# Mutating a minibinder against a Mucilaginibacter condensation domain-containing protein

An exposed strand poses a mixed chemical problem: its backbone needs hydrogen-bond partners, while the side chains around it need matching shape and charge. On this condensation domain-containing protein from Mucilaginibacter, such a strand lay beside helices that mixed greasy and charged residues.

Target sequence: MQILRIGKVMWSHDYDLATLGLANEVGALFSFTPPTHHYNGEIILTPKSIVLDGDGYEHIPLDDLEQLYLGFDEFYKRSMVRNNGIFWQPLRLRYRIKDELATIYLIIDHTLFGAKNQMWFNILKQLLAR

Starting minibinder, 63 residues: GPKLRRRLIEFIEPATPQTIAEGRAFLEAKRRRFARQYALRLSLTIIRDPGGDPFVRFVIERV

Backbone model:
Amino acid sequence: MQILRIGKVMWSHDYDLATLGLANEVGALFSFTPPTHHYNGEIILTPKSIVLDGDGYEHIPLDDLEQLYLGFDEFYKRSMVRNNGIFWQPLRLRYRIKDELATIYLIIDHTLFGAKNQMWFNILKQLLAR
Amino acid sequence: GPKLRRRLIEFIEPATPQTIAEGRAFLEAKRRRFARQYALRLSLTIIRDPGGDPFVRFVIERV
């Protein structure tokens, strides 16, 4: 397996985020802590796929990717990151699983100084359109 | 010649003068690279969320 890039990642599916309205107190406790996430581990980019491997596991073939979006939406909101998302945004992927479209939110190499989401967006943009 | 593996891919990011200019150059490069082998639909549009923040949307579609 050829590894093109590896990093640290925190991630959530849209359905993970949909349940946070039921746990408002937990969300408030994280306002000054790490961004909202459900899983964490490593992100591994290969010529054919993205692999997320940690306390969860995802394998996303690049050929199944349909959208890259760097921003917030109705599931991953500005309140889920520090400074209301002024300095960086989650990287949302939409990809095919059989007949359905899955949605996942990534936060890559997060530190006190930001995240590398824009860099990974740019890398993936070039890779997907080669 | 070059291969375009994906039938449709969409990229959306915050709009700035730089990302708009880079996006136009990116799509022109893809037009030059692939249009002789594929019927392509390429677009760049500026969209705004309800809060008014501008985003640039690039689409590459093999028709």

All structures here were computed, and every verdict on binding was a prediction from a modelled interface. Each mutant was compared with the template, the best design up to that point.

## K30Q

Binder Lys30, in the first helix, touched target Ala129 and hydrogen-bonded to its backbone. With glutamine there, the mutant matched the template in silico. Gln30 kept the packing without the hydrogen bond, suggesting that the bond mattered little.

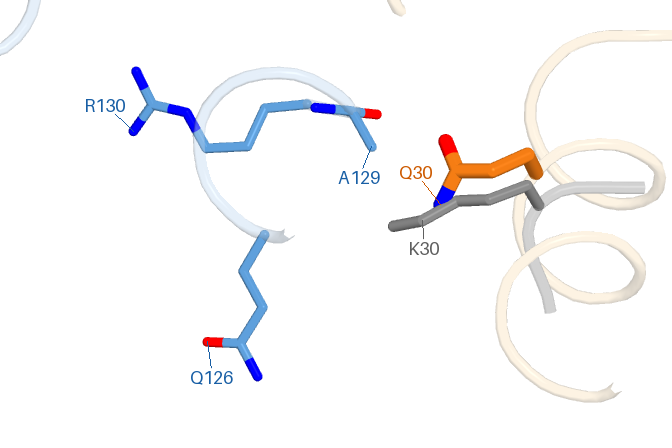
K30Q beside target Gln126, Ala129 and Arg130, with the old side chain gray, the new one orange and target residues blue. Here and below, any dashes link polar atoms that lie close in one sampled model; the description keeps to bonds found in a majority of the models.

## L8R and E13F

In the binder's first strand, Leu8 grazed target Leu65 and Glu66, while Glu13 hydrogen-bonded to target Gln118, lay against Phe121 and formed a salt bridge with Lys125. The pair underperformed in silico. Arg8 stayed peripheral and Phe13 kept only the Phe121 contact, so the lost polar interactions were a plausible cause.

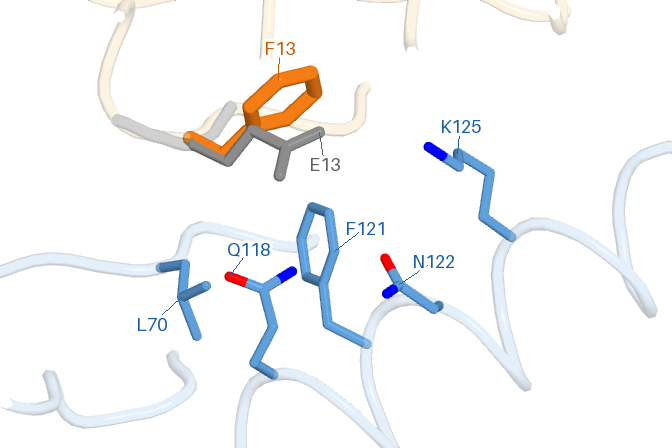
E13F with target Gln118, Phe121 and Lys125.

## L8R

Here binder Leu8, at the fringe of target Leu65 and Glu66, was changed alone. Predicted performance was essentially unchanged. Arg8 hardly reached the target either, which pointed to E13F as the liability in the previous pair.

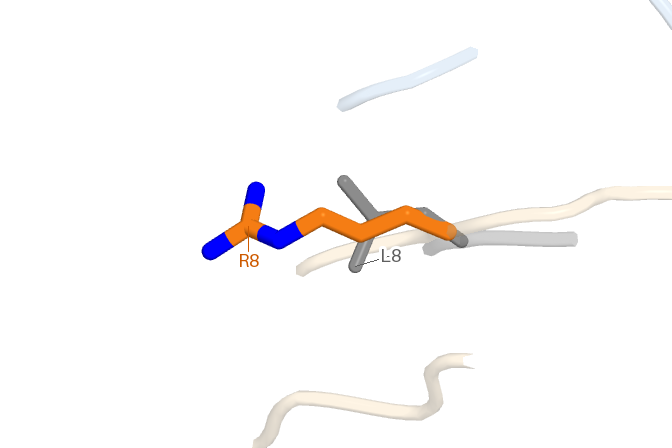
L8R, with no target residue near enough to draw.

## K30L and F55Y

Binder Lys30 bonded to the backbone of target Ala129, and Phe55, in the binder's third strand, rested on target Tyr69. This mutant ran level with the template in silico. Leu30 and Tyr55 packed against the same partners, and neither the missing backbone bond nor the loss of binder Arg6's polar contacts brought an evident net cost.

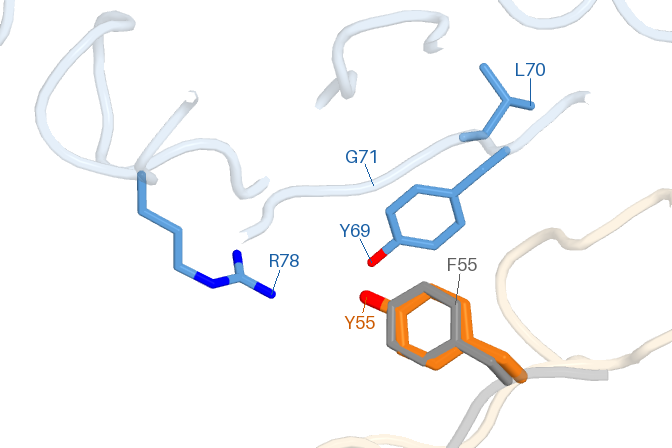
F55Y near target Tyr69, Gly71 and Arg78.

## E10N and F11V

Binder Glu10 paired its backbone with target Glu66 and Leu68 and hydrogen-bonded to Gln67; its neighbour Phe11 sat among target Leu68, Phe121, Lys125 and Leu128. In silico, the mutant underperformed severely. No reliable pose emerged. Valine may have been too small to span the target's strand and helix, but the two effects could not be separated.

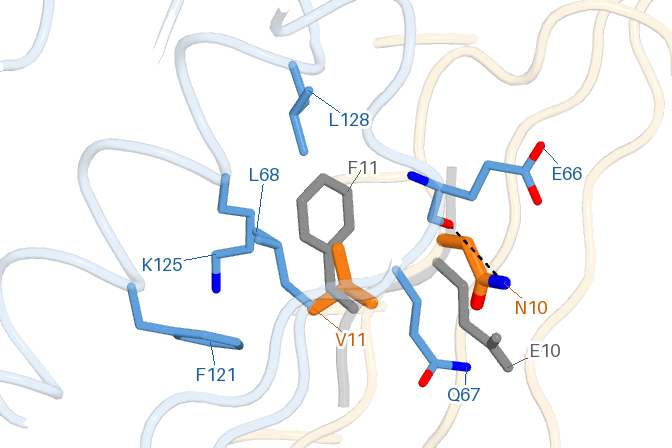
F11V and E10N with target Gln67, Leu68, Phe121 and Leu128.

## R6F and D53Y

Arg6, in a binder loop, bonded to target Leu62's backbone, paired with Asp63 and touched Leu128. Asp53, in the binder's third strand, formed a salt bridge with target Arg78. The mutant outperformed the template in silico and replaced it.

Phe6 lay on target Leu128 and Ala129, while Tyr53 leaned on Arg78 and hydrogen-bonded to Asn84. Binder Asp49 took over the Arg78 salt bridge, and binder Arg5 reached Leu128. Added packing with preserved pairing to Arg78 probably helped, though neither mutation was tested alone.

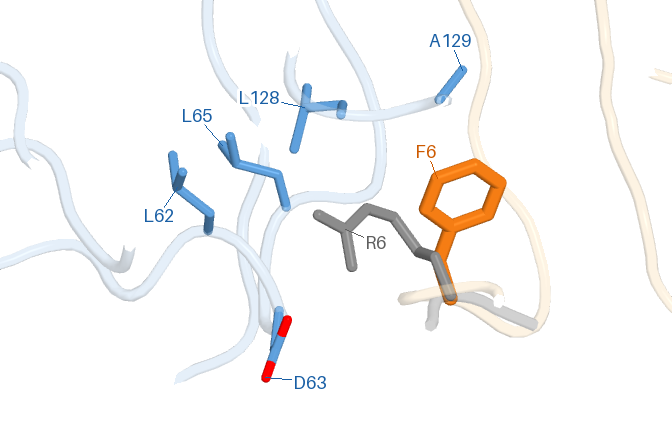
R6F among target Leu62, Asp63, Leu128 and Ala129.

## I9Y and F26W

Binder Ile9 touched target Leu65, Glu66 and Leu128, and the binder's helical Phe26 covered target Lys125, Gln126 and Ala129. Enlarging both gave a mutant that underperformed by a wide margin in silico. Tyr9 bonded to Leu128's backbone, but Trp26 lost Gln126, and binder Arg5 and Phe6 came off Leu128. The extra bulk may have displaced useful neighbours.

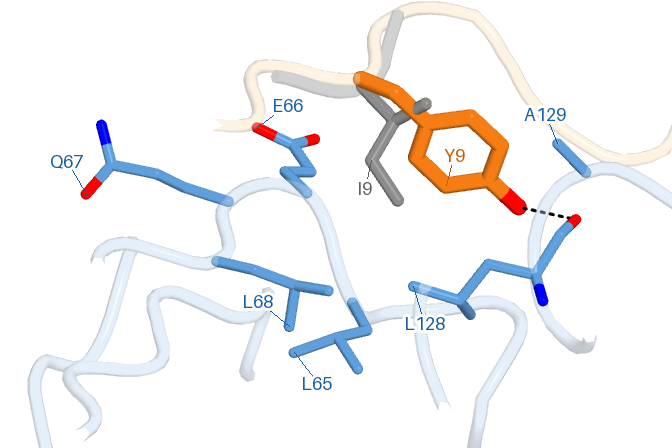
I9Y beside target Leu65, Glu66, Leu128 and Ala129.

## E10S

Besides pairing with the target strand, binder Glu10 packed against and hydrogen-bonded to target Gln67. Serine made no appreciable difference in silico. It retained both the backbone pairing and the Gln67 bond, so the negative charge appeared dispensable.

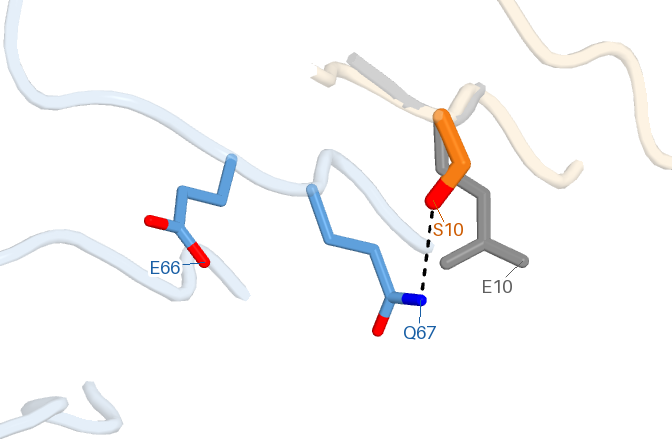
E10S opposite target Glu66 and Gln67.

## E10Y and Y53W

Binder Glu10 held the target strand at Glu66, Gln67 and Leu68, and binder Tyr53 engaged target Arg78 and Asn84. The double mutant greatly underperformed in silico. It could not be placed with confidence, leaving no contacts to explain the result.

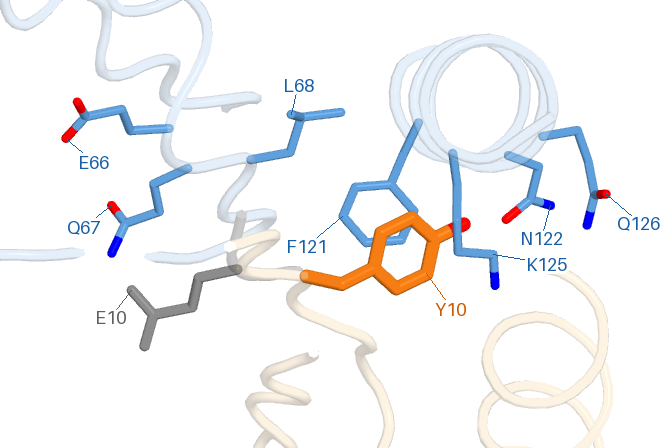
E10Y, laid onto the earlier design's pose, with target Glu66, Gln67, Leu68 and Phe121.

## P14V

Pro14, in the binder's first strand, rested against target Leu70. The valine mutant underperformed in silico. Val14 found no stable contact, and binder Arg5, Phe6 and Phe26 each lost some packing. Proline's rigid ring may have helped seat the whole strand.

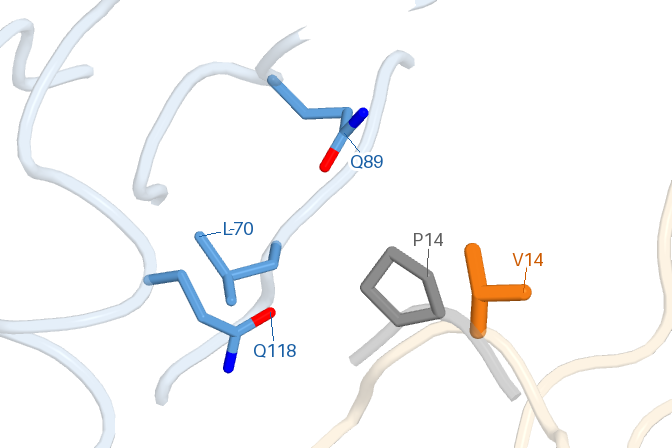
P14V near target Leu70, Gln89 and Gln118.

## I9V and E10H

Binder Ile9 met target Leu65, Glu66 and Leu128, while binder Glu10 hydrogen-bonded to target Gln67. Together the mutations underperformed heavily in silico. Val9 reached only Glu66, and His10 lost the Gln67 bond. Backbone pairing survived, so it was apparently insufficient without suitable side chains.

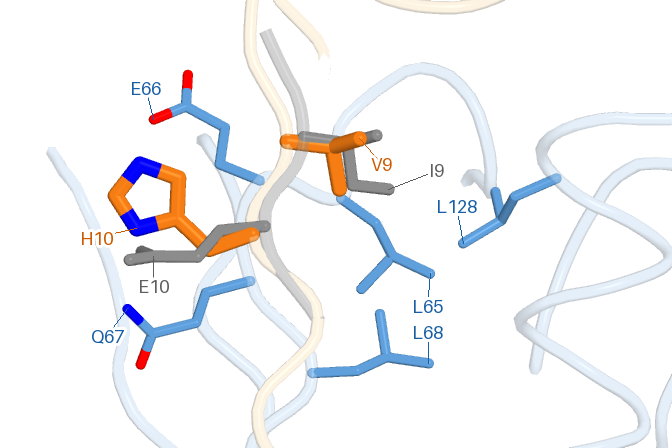
E10H and I9V with target Leu65, Glu66, Gln67 and Leu128.

## K30V

Binder Lys30 still touched target Ala129 and bonded to its backbone. Valine outperformed lysine in silico, and this mutant became the template. Val30 only brushed Ala129, so the contacts did not explain the gain. Simply removing the charge seemed an incomplete explanation, since the earlier glutamine and leucine mutants had shown no benefit.

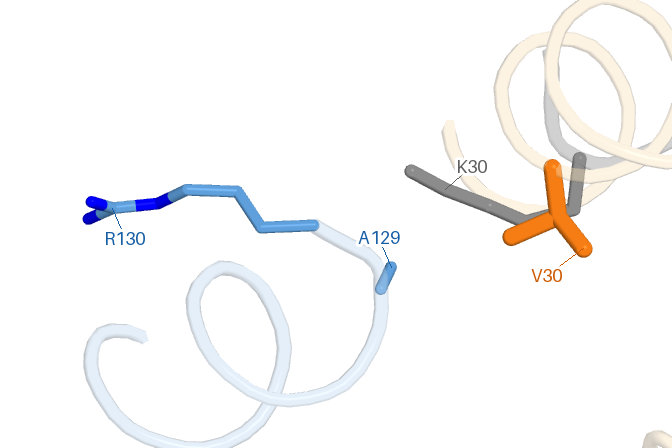
K30V next to target Ala129 and Arg130.

## R5E

The binder's loop residue Arg5 bonded to target Pro47's backbone, lay against Leu62 and Leu128, and formed a salt bridge with Asp63. With its charge reversed, the design underperformed in silico. Glu5 lost those contacts and sat near Asp63, where repulsion was likely.

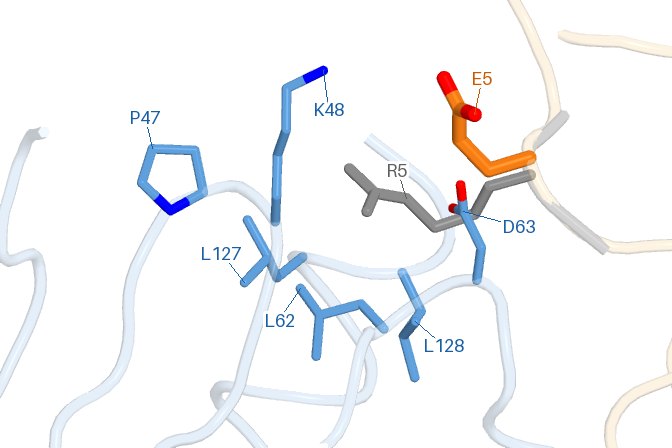
R5E among target Pro47, Leu62, Asp63 and Leu128.

## F11L and E13Y

Binder Phe11 contacted target Leu68, Phe121, Lys125 and Leu128; binder Glu13 touched target Leu70 and Phe121 and made polar links to Gln118 and Lys125. The mutant underperformed sharply in silico. Leu11 retained only Leu68 and Lys125, and Tyr13 only Phe121. Both changes probably loosened the hold on the target helix.

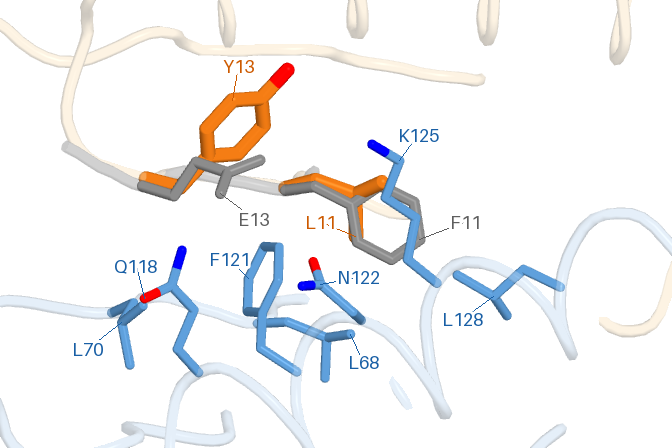
F11L and E13Y with target Leu68, Gln118, Phe121, Lys125 and Leu128.

## F34S

In this template, Phe34 of the binder helix lay on target Ala129. Serine underperformed it in silico. Ser34 made no lasting contact, suggesting that a large nonpolar group was useful over the end of the target helix.

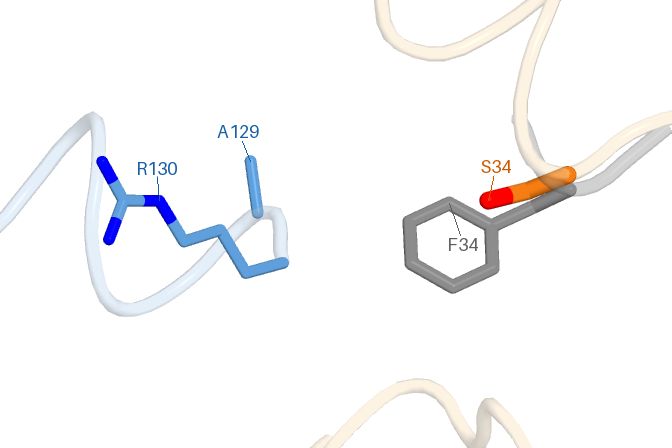
F34S beside target Ala129 and Arg130.

## I12Y and F34M

Binder Ile12 paired its backbone with target Leu68 and Leu70 and touched Tyr69, while binder Phe34 covered target Ala129. In silico, this combination underperformed the template. Tyr12 kept the pairing and added Gln67, Met34 shifted to target Arg130, and binder Asp49 lost its salt bridge to Arg78. Either mutation could have been responsible.

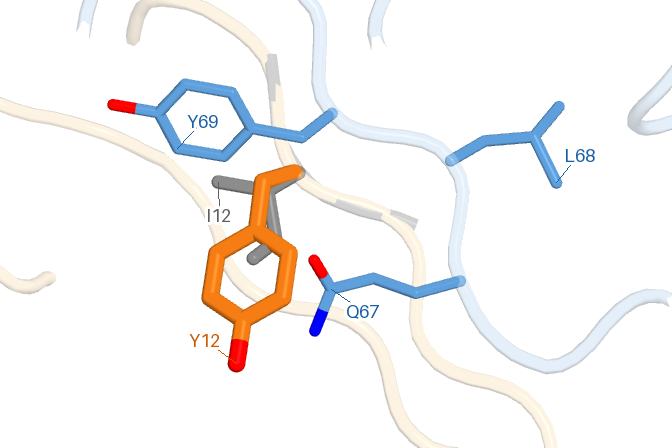
I12Y over target Gln67, Leu68 and Tyr69.

## F55L and F58L

In the binder's third strand, Phe55 touched target Tyr69 and Gly71, and Phe58 scarcely reached target Lys125. The leucine pair outperformed the template in silico and was carried forward. Leu55 stayed on Tyr69, and Leu58 remained marginal. Binder Ile12 gained target Gln67 and binder Pro50 gained target Asp73, while binder Phe11 left Phe121. A small reseating may have helped, but neither leucine could be credited alone.

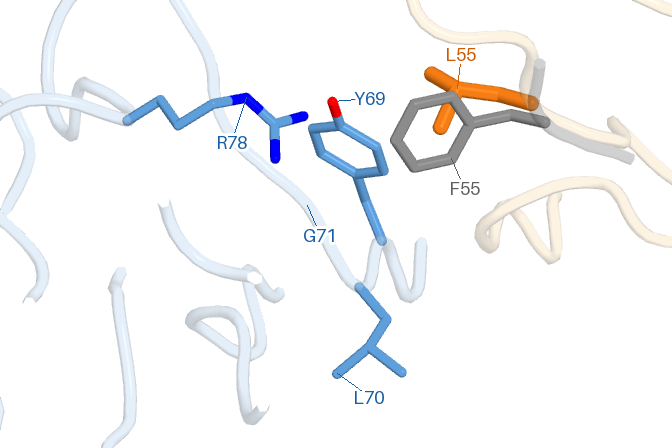
F55L near target Tyr69, Gly71 and Arg78.

## I9Y and F11T

Binder Ile9 now rested on target Leu65 and Glu66, and binder Phe11 on target Leu68, Lys125 and Leu128. This mutant underperformed drastically in silico. Its pose was too uncertain to interpret, although the result echoed the earlier mutants that introduced Tyr9 or removed Phe11.

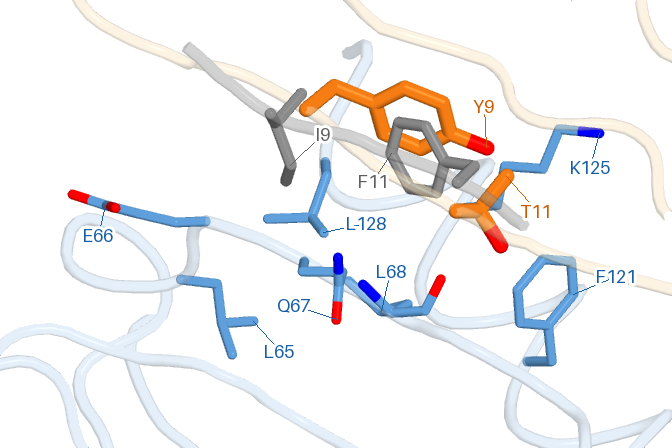
I9Y and F11T with target Leu65, Glu66, Leu68, Lys125 and Leu128.

## I9V and I12R

Binder Ile9 touched target Leu65 and Glu66, and the backbone-paired binder Ile12 lay across target Gln67 and Tyr69. The mutant was on a par with the template in silico and was not kept. Val9 touched only Glu66; Arg12 preserved the pairing and the Tyr69 contact but approached target Arg92. Binder Phe11 regained Phe121, perhaps offsetting any repulsion. Tolerance of Val9 here cast suspicion on His10 in the earlier pair.

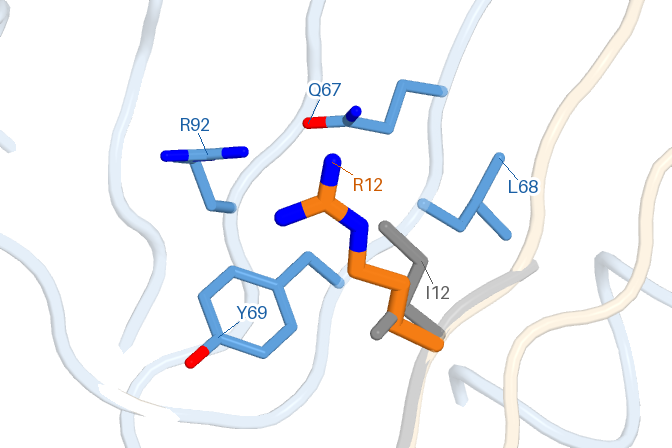
I12R with target Gln67, Tyr69 and Arg92.

## The final design

The best design carried R6F, K30V, D53Y, F55L and F58L. It far outperformed the start in silico, with a confidently predicted interface.

Final sequence: GPKLRFRLIEFIEPATPQTIAEGRAFLEAVRRRFARQYALRLSLTIIRDPGGYPLVRLVIERV

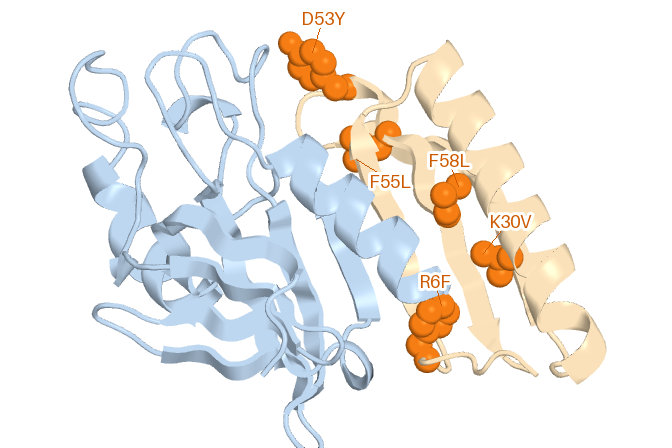
The final complex, with the target pale blue, the binder pale orange and side chains that differ from the start as orange spheres.

## What this target wants from a binder

The predictions favored a binder strand whose positions 10 and 12 paired with the backbone of target Glu66, Leu68 and Leu70. Along it, they preferred an aliphatic residue at 9, glutamate or serine at 10 to bond with target Gln67, phenylalanine at 11 between the target's strand and helix, glutamate at 13 for target Gln118 and Lys125, and proline at 14. Several of these preferences rested on double mutants.

Around that strand, the models favored binder Arg5 facing target Asp63, binder Phe6, Phe26 and Phe34 covering the target's last helix, and binder Asp49 and Tyr53 engaging target Arg78. Valine suited binder position 30, as did leucines together at 55 and 58.

The changes to avoid in the binder, by these predictions, were an acid at 5, serine at 34 and valine at 14, along with combinations that shrank Phe11 or put aromatic rings at 9, 10, 12 or 13.